The binder covers a patch of a cupin protein where a short stretch of strand meets neighboring loops, mixing aromatic rings with charged side chains. The binder is an antibody Fv, and each of its chains is numbered sequentially. None of these designs has been made or tested, so their structures and binding effects are all predictions.

Target sequence: MEELEFSERIEKPWGHELIWAKSCSGDGYVGKILFIKAGHRLSFQYHEEKEETILVKSGTLYLETEGFVDKPEKRKVIKLEPGKTFYIAPFYTHRFMAEENDVELIEVSTTQLEDVVRLEDDYGR

Starting antibody: VH: QVQLVQSGAEVKKPGSSVKVSCKASGGHFNIYIINWVRQAPGQGLEWMGGIIVRKGTTNYAQKFQGRVTITADKSTSTAYMELSSLRSEDTAVYYCANSFSRFPGHTPELAVWGQGTTVTVSS VL: QSVLTQPPSASGTPGQRVTISCSGSSSNIGRYTVNWYQQLPGTAPKLLIYDNDERFSGVPDRFSGSKSGTSASLAISGLQSEDEADYYCAASENINGTLVFGGGIKLTVL

Backbone model:
Amino acid sequence: MEELEFSERIEKPWGHELIWAKSCSGDGYVGKILFIKAGHRLSFQYHEEKEETILVKSGTLYLETEGFVDKPEKRKVIKLEPGKTFYIAPFYTHRFMAEENDVELIEVSTTQLEDVVRLEDDYGR
Amino acid sequence: QVQLVQSGAEVKKPGSSVKVSCKASGGHFNIYIINWVRQAPGQGLEWMGGIIVRKGTTNYAQKFQGRVTITADKSTSTAYMELSSLRSEDTAVYYCANSFSRFPGHTPELAVWGQGTTVTVSS
Amino acid sequence: QSVLTQPPSASGTPGQRVTISCSGSSSNIGRYTVNWYQQLPGTAPKLLIYDNDERFSGVPDRFSGSKSGTSASLAISGLQSEDEADYYCAASENINGTLVFGGGIKLTVL
Repeated sequence: MEELEFSERIEKPWGHELIWAKSCSGDGYVGKILFIKAGHRLSFQYHEEKEETILVKSGTLYLETEGFVDKPEKRKVIKLEPGKTFYIAPFYTHRFMAEENDVELIEVSTTQLEDVVRLEDDYGR
Repeated sequence: QVQLVQSGAEVKKPGSSVKVSCKASGGHFNIYIINWVRQAPGQGLEWMGGIIVRKGTTNYAQKFQGRVTITADKSTSTAYMELSSLRSEDTAVYYCANSFSRFPGHTPELAVWGQGTTVTVSS
Repeated sequence: QSVLTQPPSASGTPGQRVTISCSGSSSNIGRYTVNWYQQLPGTAPKLLIYDNDERFSGVPDRFSGSKSGTSASLAISGLQSEDEADYYCAASENINGTLVFGGGIKLTVL
């Protein structure tokens, strides 16, 4: 049995994150897994510099968005089943939501881990 | 609100070059793809190419490869399109329009358009 | 001529529903989403529909888009005189990332 060692676990009100890859060489990169509890959702947010791509590992992700801050769209929810990917550019509004099942996401991103502008937050942060 | 304002009309001789500017305001220029689309009199729209401003990477329509150069200046929020070796059939209105990086399988939509720049090529 | 094929013209009377077609191939519409643009005479195009069927901000709900196989359609219900314009479909083509437009269709409102 092989056990993965993650460099950092971060508790969140909606679940937790495991940072499994992090490099600060050159432009750098971060790999993490997000664990979202059923019935929970993240902030409605965007990033000013960070860009990321997610892959749904398990569960059904519901992604809420109004599109780019510079090109607002009618608020919509995109359903993403396991195996689906989604690119989140800077200034693209998004919220990850879990409904009936826990959701696991694999995320690769640039290194700006604290680059979050929260527009709506269930947890008063 | 995002706006794109283009440079004024140009009259050029065959064999010369033209450089059209497209200045963005009211948004975050660095995240745009700036696209160039032309329209000859009485004709349809023709995509010429674009630049991913953040990365500086360009993509050109094959028809214009070797004659078109698209650049961006982040400090002035201005994109440029230069077309060389002009011919009479290059007479057209040239538009810039912004789009955003999209996931593969999505066609970048041209959300905001400049007012257009008329380029007339005549002897 | 155009990689994406549109009829050159269409017409309708106020209140009618009109459907505008766009035919492509497996290398464009078959793989990539379709966007629609409206161009009033003497003006720049403006975005109507993106991602096959999403209305851009400020576009009335009488405009709708759809895609089936290698073809796309723009439908205008409750046709109004201000809908008289040229309409273009657009899609990406192949992995080289080129954007291709249809030839445009002139819609006349009688």

Each mutant is built from and compared with the template, meaning the best design so far.

Q: Would the heavy-chain F100V mutant bind the target more weakly than the template, or more strongly?

A: Far more weakly, by prediction. Phe100, in CDR-H3, rests against the target's loop residues Phe68, Asp70 and Lys71. Valine is probably too short to span them, though the mutant has no reliable modelled position on the target.

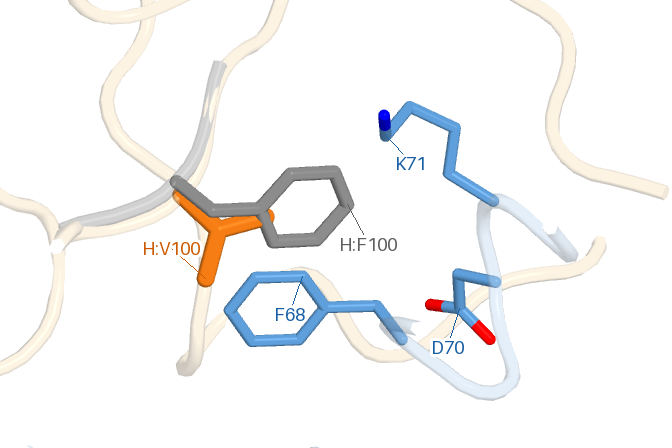
Heavy-chain F100V is overlaid on the template's pose, with the old side chain gray, the new one orange, and target Phe68, Asp70 and Lys71 blue. Here and below, any dashes link polar atoms that lie close in one sampled model; the description keeps to bonds found in a majority of the models.

Q: Does heavy-chain H28K leave binding unchanged?

A: No, predicted binding drops sharply. His28, in CDR-H1, hydrogen-bonds to target Asp70 through both backbone and side chain, and lies against target Phe91. The mutant's placement is uncertain, but a flexible positive charge apparently cannot replace the ring, even beside an acid.

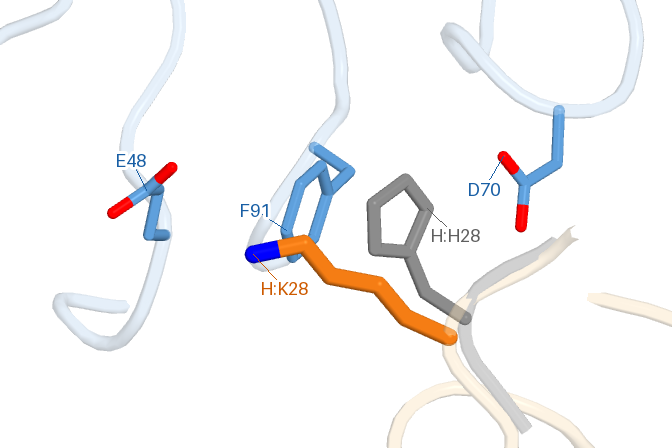
Heavy-chain H28K is overlaid on the template's pose near target Glu48, Asp70 and Phe91.

Q: How does heavy-chain H28S stack up against the template on binding?

A: Far behind it, as modelled, and without a settled binding geometry. Serine can still form hydrogen bonds, but it probably lacks the reach to engage target Asp70 and Phe91 as histidine does.

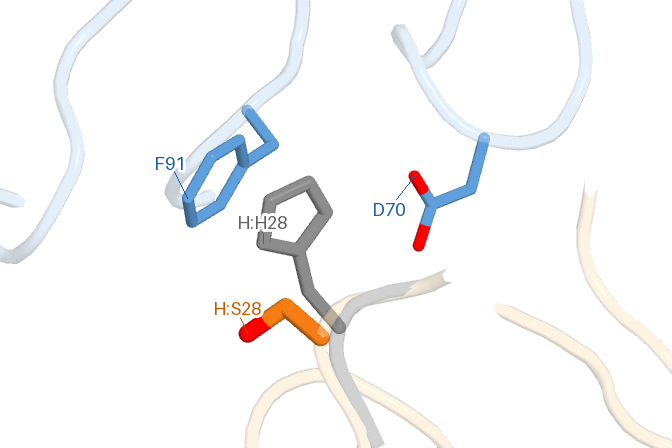
Heavy-chain H28S is overlaid on the template's pose beside target Asp70 and Phe91.

Q: Is heavy-chain I31R with light-chain E54Q harmful or helpful to the complex?

A: Very harmful, according to the prediction. Ile31, in CDR-H1, meets target Phe91, while Glu54, in CDR-L2, has no consistent target partner. Replacing a nonpolar contact with a charge is a plausible cause, but the complex is poorly defined and neither mutation is tried alone.

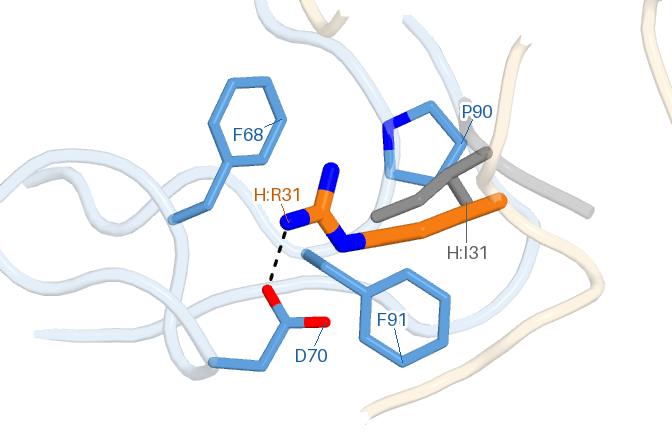
Heavy-chain I31R appears with target Phe68, Asp70, Pro90 and Phe91.

Q: Could you tell me whether heavy-chain F100I is likely to hurt the interaction?

A: Yes, it is expected to hurt badly. Isoleucine is larger than valine, yet it too yields no dependable structure. This suggests that target Phe68, Asp70 and Lys71 need a broad, flat ring against them, beyond mere hydrophobicity.

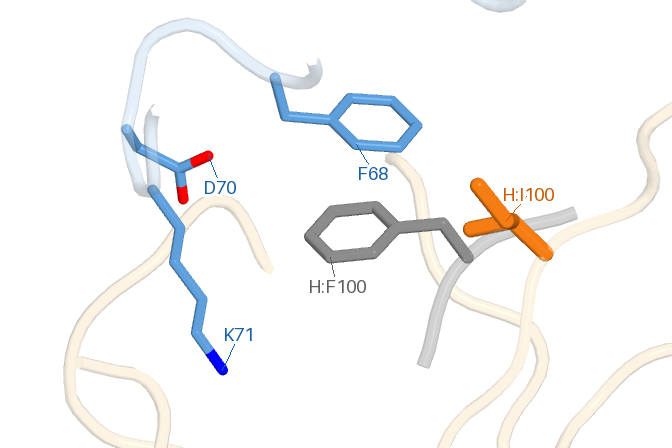
Heavy-chain F100I is shown with target Phe68, Asp70 and Lys71.

Q: Does the heavy-chain F100Y mutant bind less well than the template?

A: Yes, less well, though the computed loss is smaller than with valine or isoleucine. Tyrosine keeps the ring, but its hydroxyl may crowd the target loop or be costly to bury. The model is too uncertain to say which.

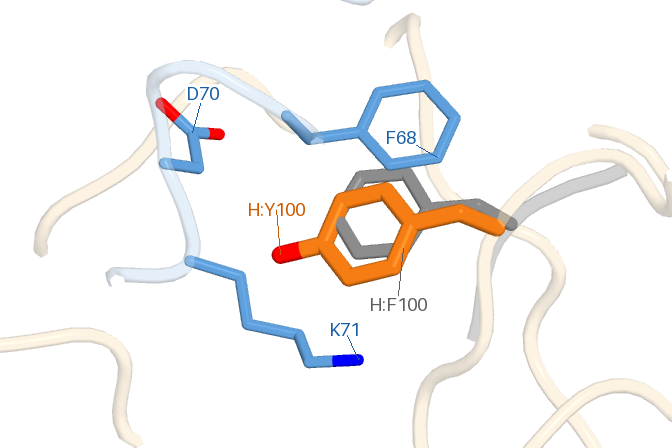
Heavy-chain F100Y is drawn beside target Phe68, Asp70 and Lys71.

Q: Would heavy-chain S101P make binding weaker or stronger?

A: Stronger, the prediction says, and this mutant becomes the template. Ser101, in CDR-H3, sits against target Tyr87, whereas proline only grazes target Phe68, Tyr87 and Ala89. These contacts do not explain the gain; a less polar side chain may suit the aromatic surroundings.

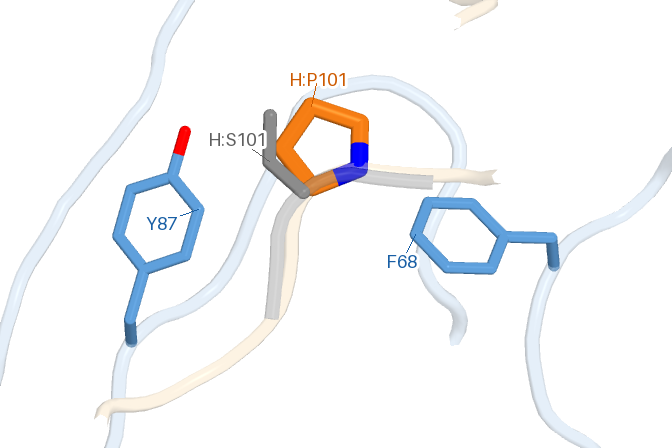
Heavy-chain S101P appears with target Phe68 and Tyr87.

Q: Does heavy-chain A111L leave binding unchanged?

A: No, modelled binding falls steeply. Ala111, in CDR-H3, tucks against target Lys71. Leucine may be too bulky for that space, although there is no trustworthy structure to confirm a clash.

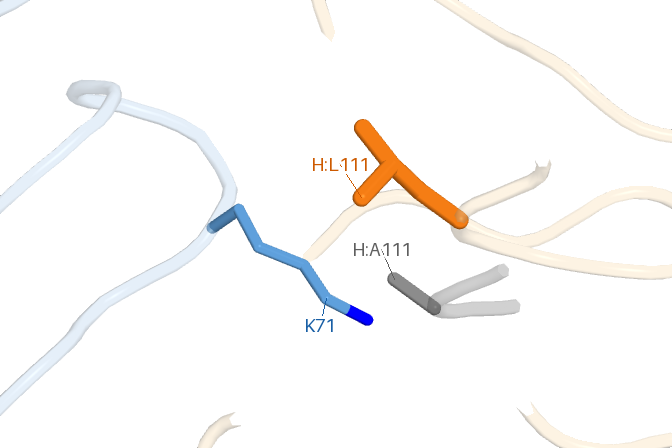
Heavy-chain A111L is shown beside target Lys71.

Q: How does heavy-chain F100S compare with the template on binding?

A: It is predicted to trail far behind, with its placement unresolved. Small, polar serine offers little to replace the ring's contact with target Phe68, Asp70 and Lys71, which fits the other losses at this position.

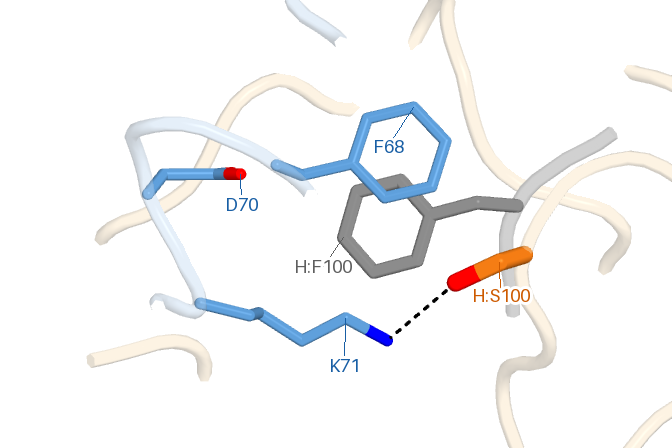
Heavy-chain F100S is drawn with target Phe68, Asp70 and Lys71.

Q: Is heavy-chain R54W harmful or helpful to the complex?

A: Severely harmful, as computed. Arg54, in CDR-H2, forms a salt bridge with target Glu51. No clear bound arrangement emerges for tryptophan, which is neutral and bulky, so the lost charge pair is a likely cause.

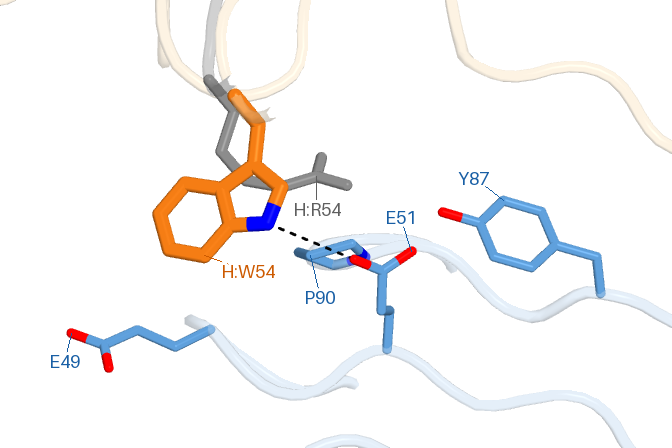
Heavy-chain R54W appears among target Glu49, Glu51, Tyr87 and Pro90.

Q: Could you say whether heavy-chain F103Y is likely to hurt the interaction?

A: No, the predicted interaction stays about the same, and the template is kept. Phe103, in CDR-H3, lies on the target's strand residues Phe86 and Tyr87. Tyrosine retains only the Tyr87 contact, suggesting that the ring's contact with Phe86 adds little.

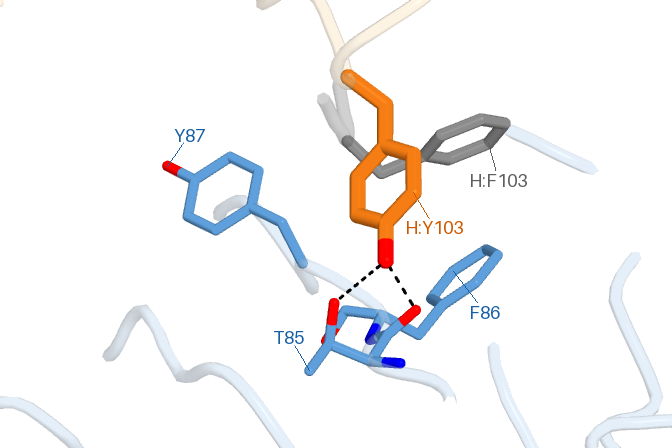
Heavy-chain F103Y is shown with target Thr85, Phe86 and Tyr87.

Q: Does the heavy-chain F103N mutant bind less well than the template?

A: No, it is predicted to bind better, so F103N joins S101P in the template. Asparagine keeps contact with target Phe86 and Tyr87 and adds a hydrogen bond to the Tyr87 backbone. Its amide probably helps by satisfying a main-chain group that neither aromatic side chain engages.

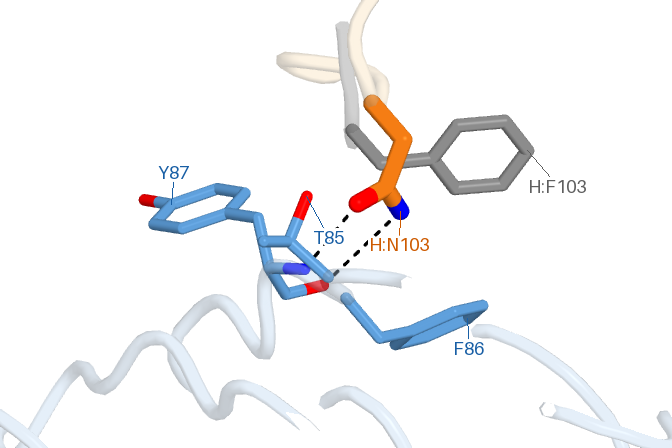
Heavy-chain F103N is drawn beside target Thr85, Phe86 and Tyr87.

Q: Would the heavy-chain H28F mutant bind more weakly or more strongly?

A: Much more weakly, by prediction, and with no well-defined pose. Phenylalanine offers a ring for target Phe91 but cannot make histidine's side-chain hydrogen bond to target Asp70. Together with lysine and serine, it suggests that this position needs both ring shape and polarity.

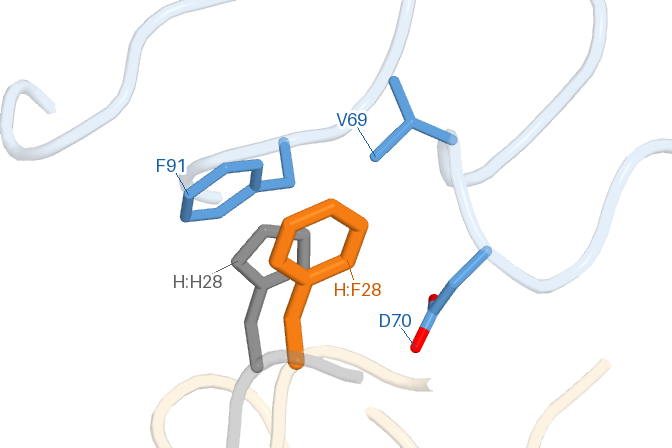
Heavy-chain H28F appears with target Val69, Asp70 and Phe91.

Q: Does heavy-chain P101L with light-chain F56A leave binding unchanged?

A: No, computed binding goes up, and both mutations enter the template. Leu101 settles against target Tyr87, which proline only brushes. In CDR-L2, Ala56 gives up the contact that phenylalanine makes with target Lys71. Fuller nonpolar packing by leucine may explain the gain, but the two effects cannot be separated.

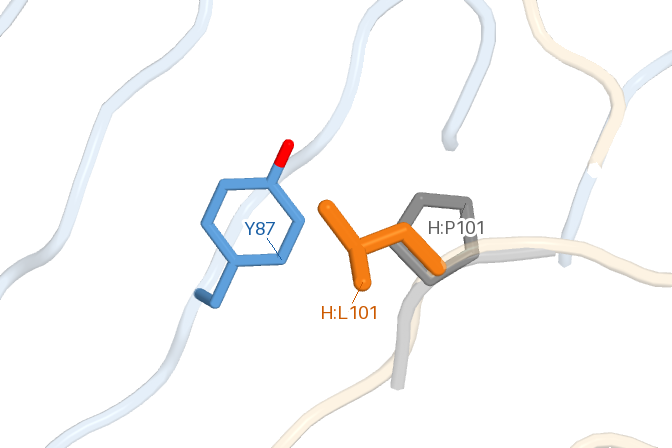
Heavy-chain P101L is shown beside target Tyr87.

Q: How does light-chain Y50K stack up against the template?

A: Far behind it in predicted binding. Tyr50, a framework residue, hydrogen-bonds to target Lys71 and Glu73 and leans on the latter. Lysine forms a salt bridge with Glu73 but comes close to the positive target Lys76.

Other contacts shift too. Heavy-chain Phe100 loses its packing against target Asp70 and Lys71, as does heavy-chain Glu109 against Lys71, while light-chain Glu54 nears the similarly charged target Glu73. Heavy-chain Ile31 gains contact with target Phe68 and Pro90, but repulsion and lost packing seem to outweigh the gains.

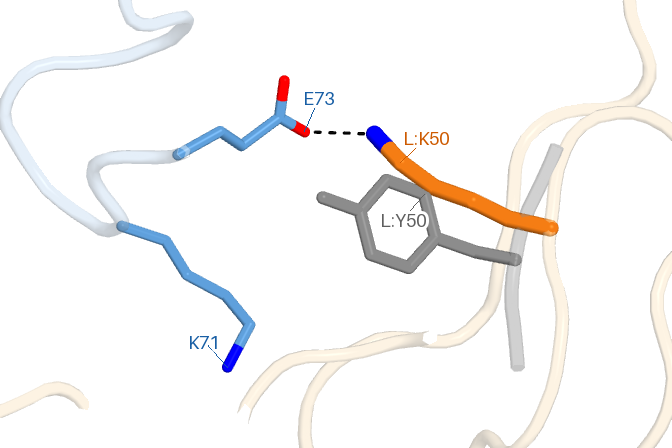
Light-chain Y50K is drawn with target Lys71 and Glu73.

The best design overall differs from the start by heavy-chain S101L and F103N and light-chain F56A. It is predicted to bind far better than the start, through a confidently modelled interface.

Final antibody: VH: QVQLVQSGAEVKKPGSSVKVSCKASGGHFNIYIINWVRQAPGQGLEWMGGIIVRKGTTNYAQKFQGRVTITADKSTSTAYMELSSLRSEDTAVYYCANSFLRNPGHTPELAVWGQGTTVTVSS VL: QSVLTQPPSASGTPGQRVTISCSGSSSNIGRYTVNWYQQLPGTAPKLLIYDNDERASGVPDRFSGSKSGTSASLAISGLQSEDEADYYCAASENINGTLVFGGGIKLTVL

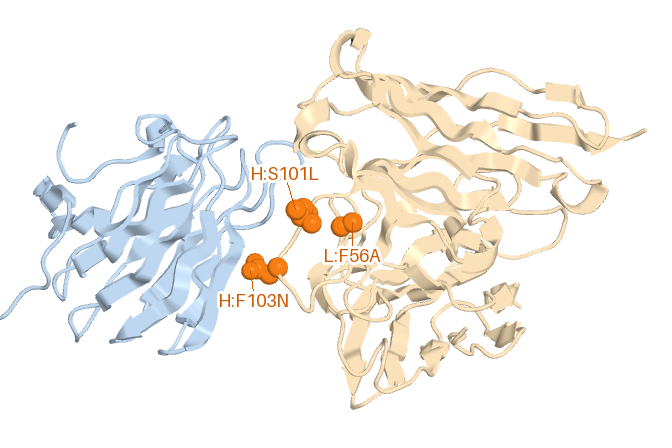
The final complex shows the target in pale blue and the binder in pale orange, with side chains that differ from the start as orange spheres.

The predictions favor a close fit around the target loop bearing Asp70 and Lys71. On the heavy chain, that means an unsubstituted aromatic ring at Phe100, a hydrogen-bonding ring at His28 and a small side chain at Ala111, supported by light-chain Tyr50. Heavy-chain Tyr32 hydrogen-bonds to target Asp70 and heavy-chain Glu109 pairs with target Lys71, though neither position is varied.

Elsewhere on the heavy chain, they favor positive Arg54, which pairs with target Glu51 and in the final design also hydrogen-bonds to target Tyr87, and an amide at 103 for the Tyr87 backbone. Nonpolar residues at 31 and 101 appear to suit target Phe91 and Tyr87, although that evidence rests partly on paired mutations. The changes to avoid are replacing the rings at heavy-chain 28 or 100, adding bulk at heavy-chain 111, swapping heavy-chain Arg54 for a large neutral ring, and introducing a positive charge simply because a target acid lies nearby.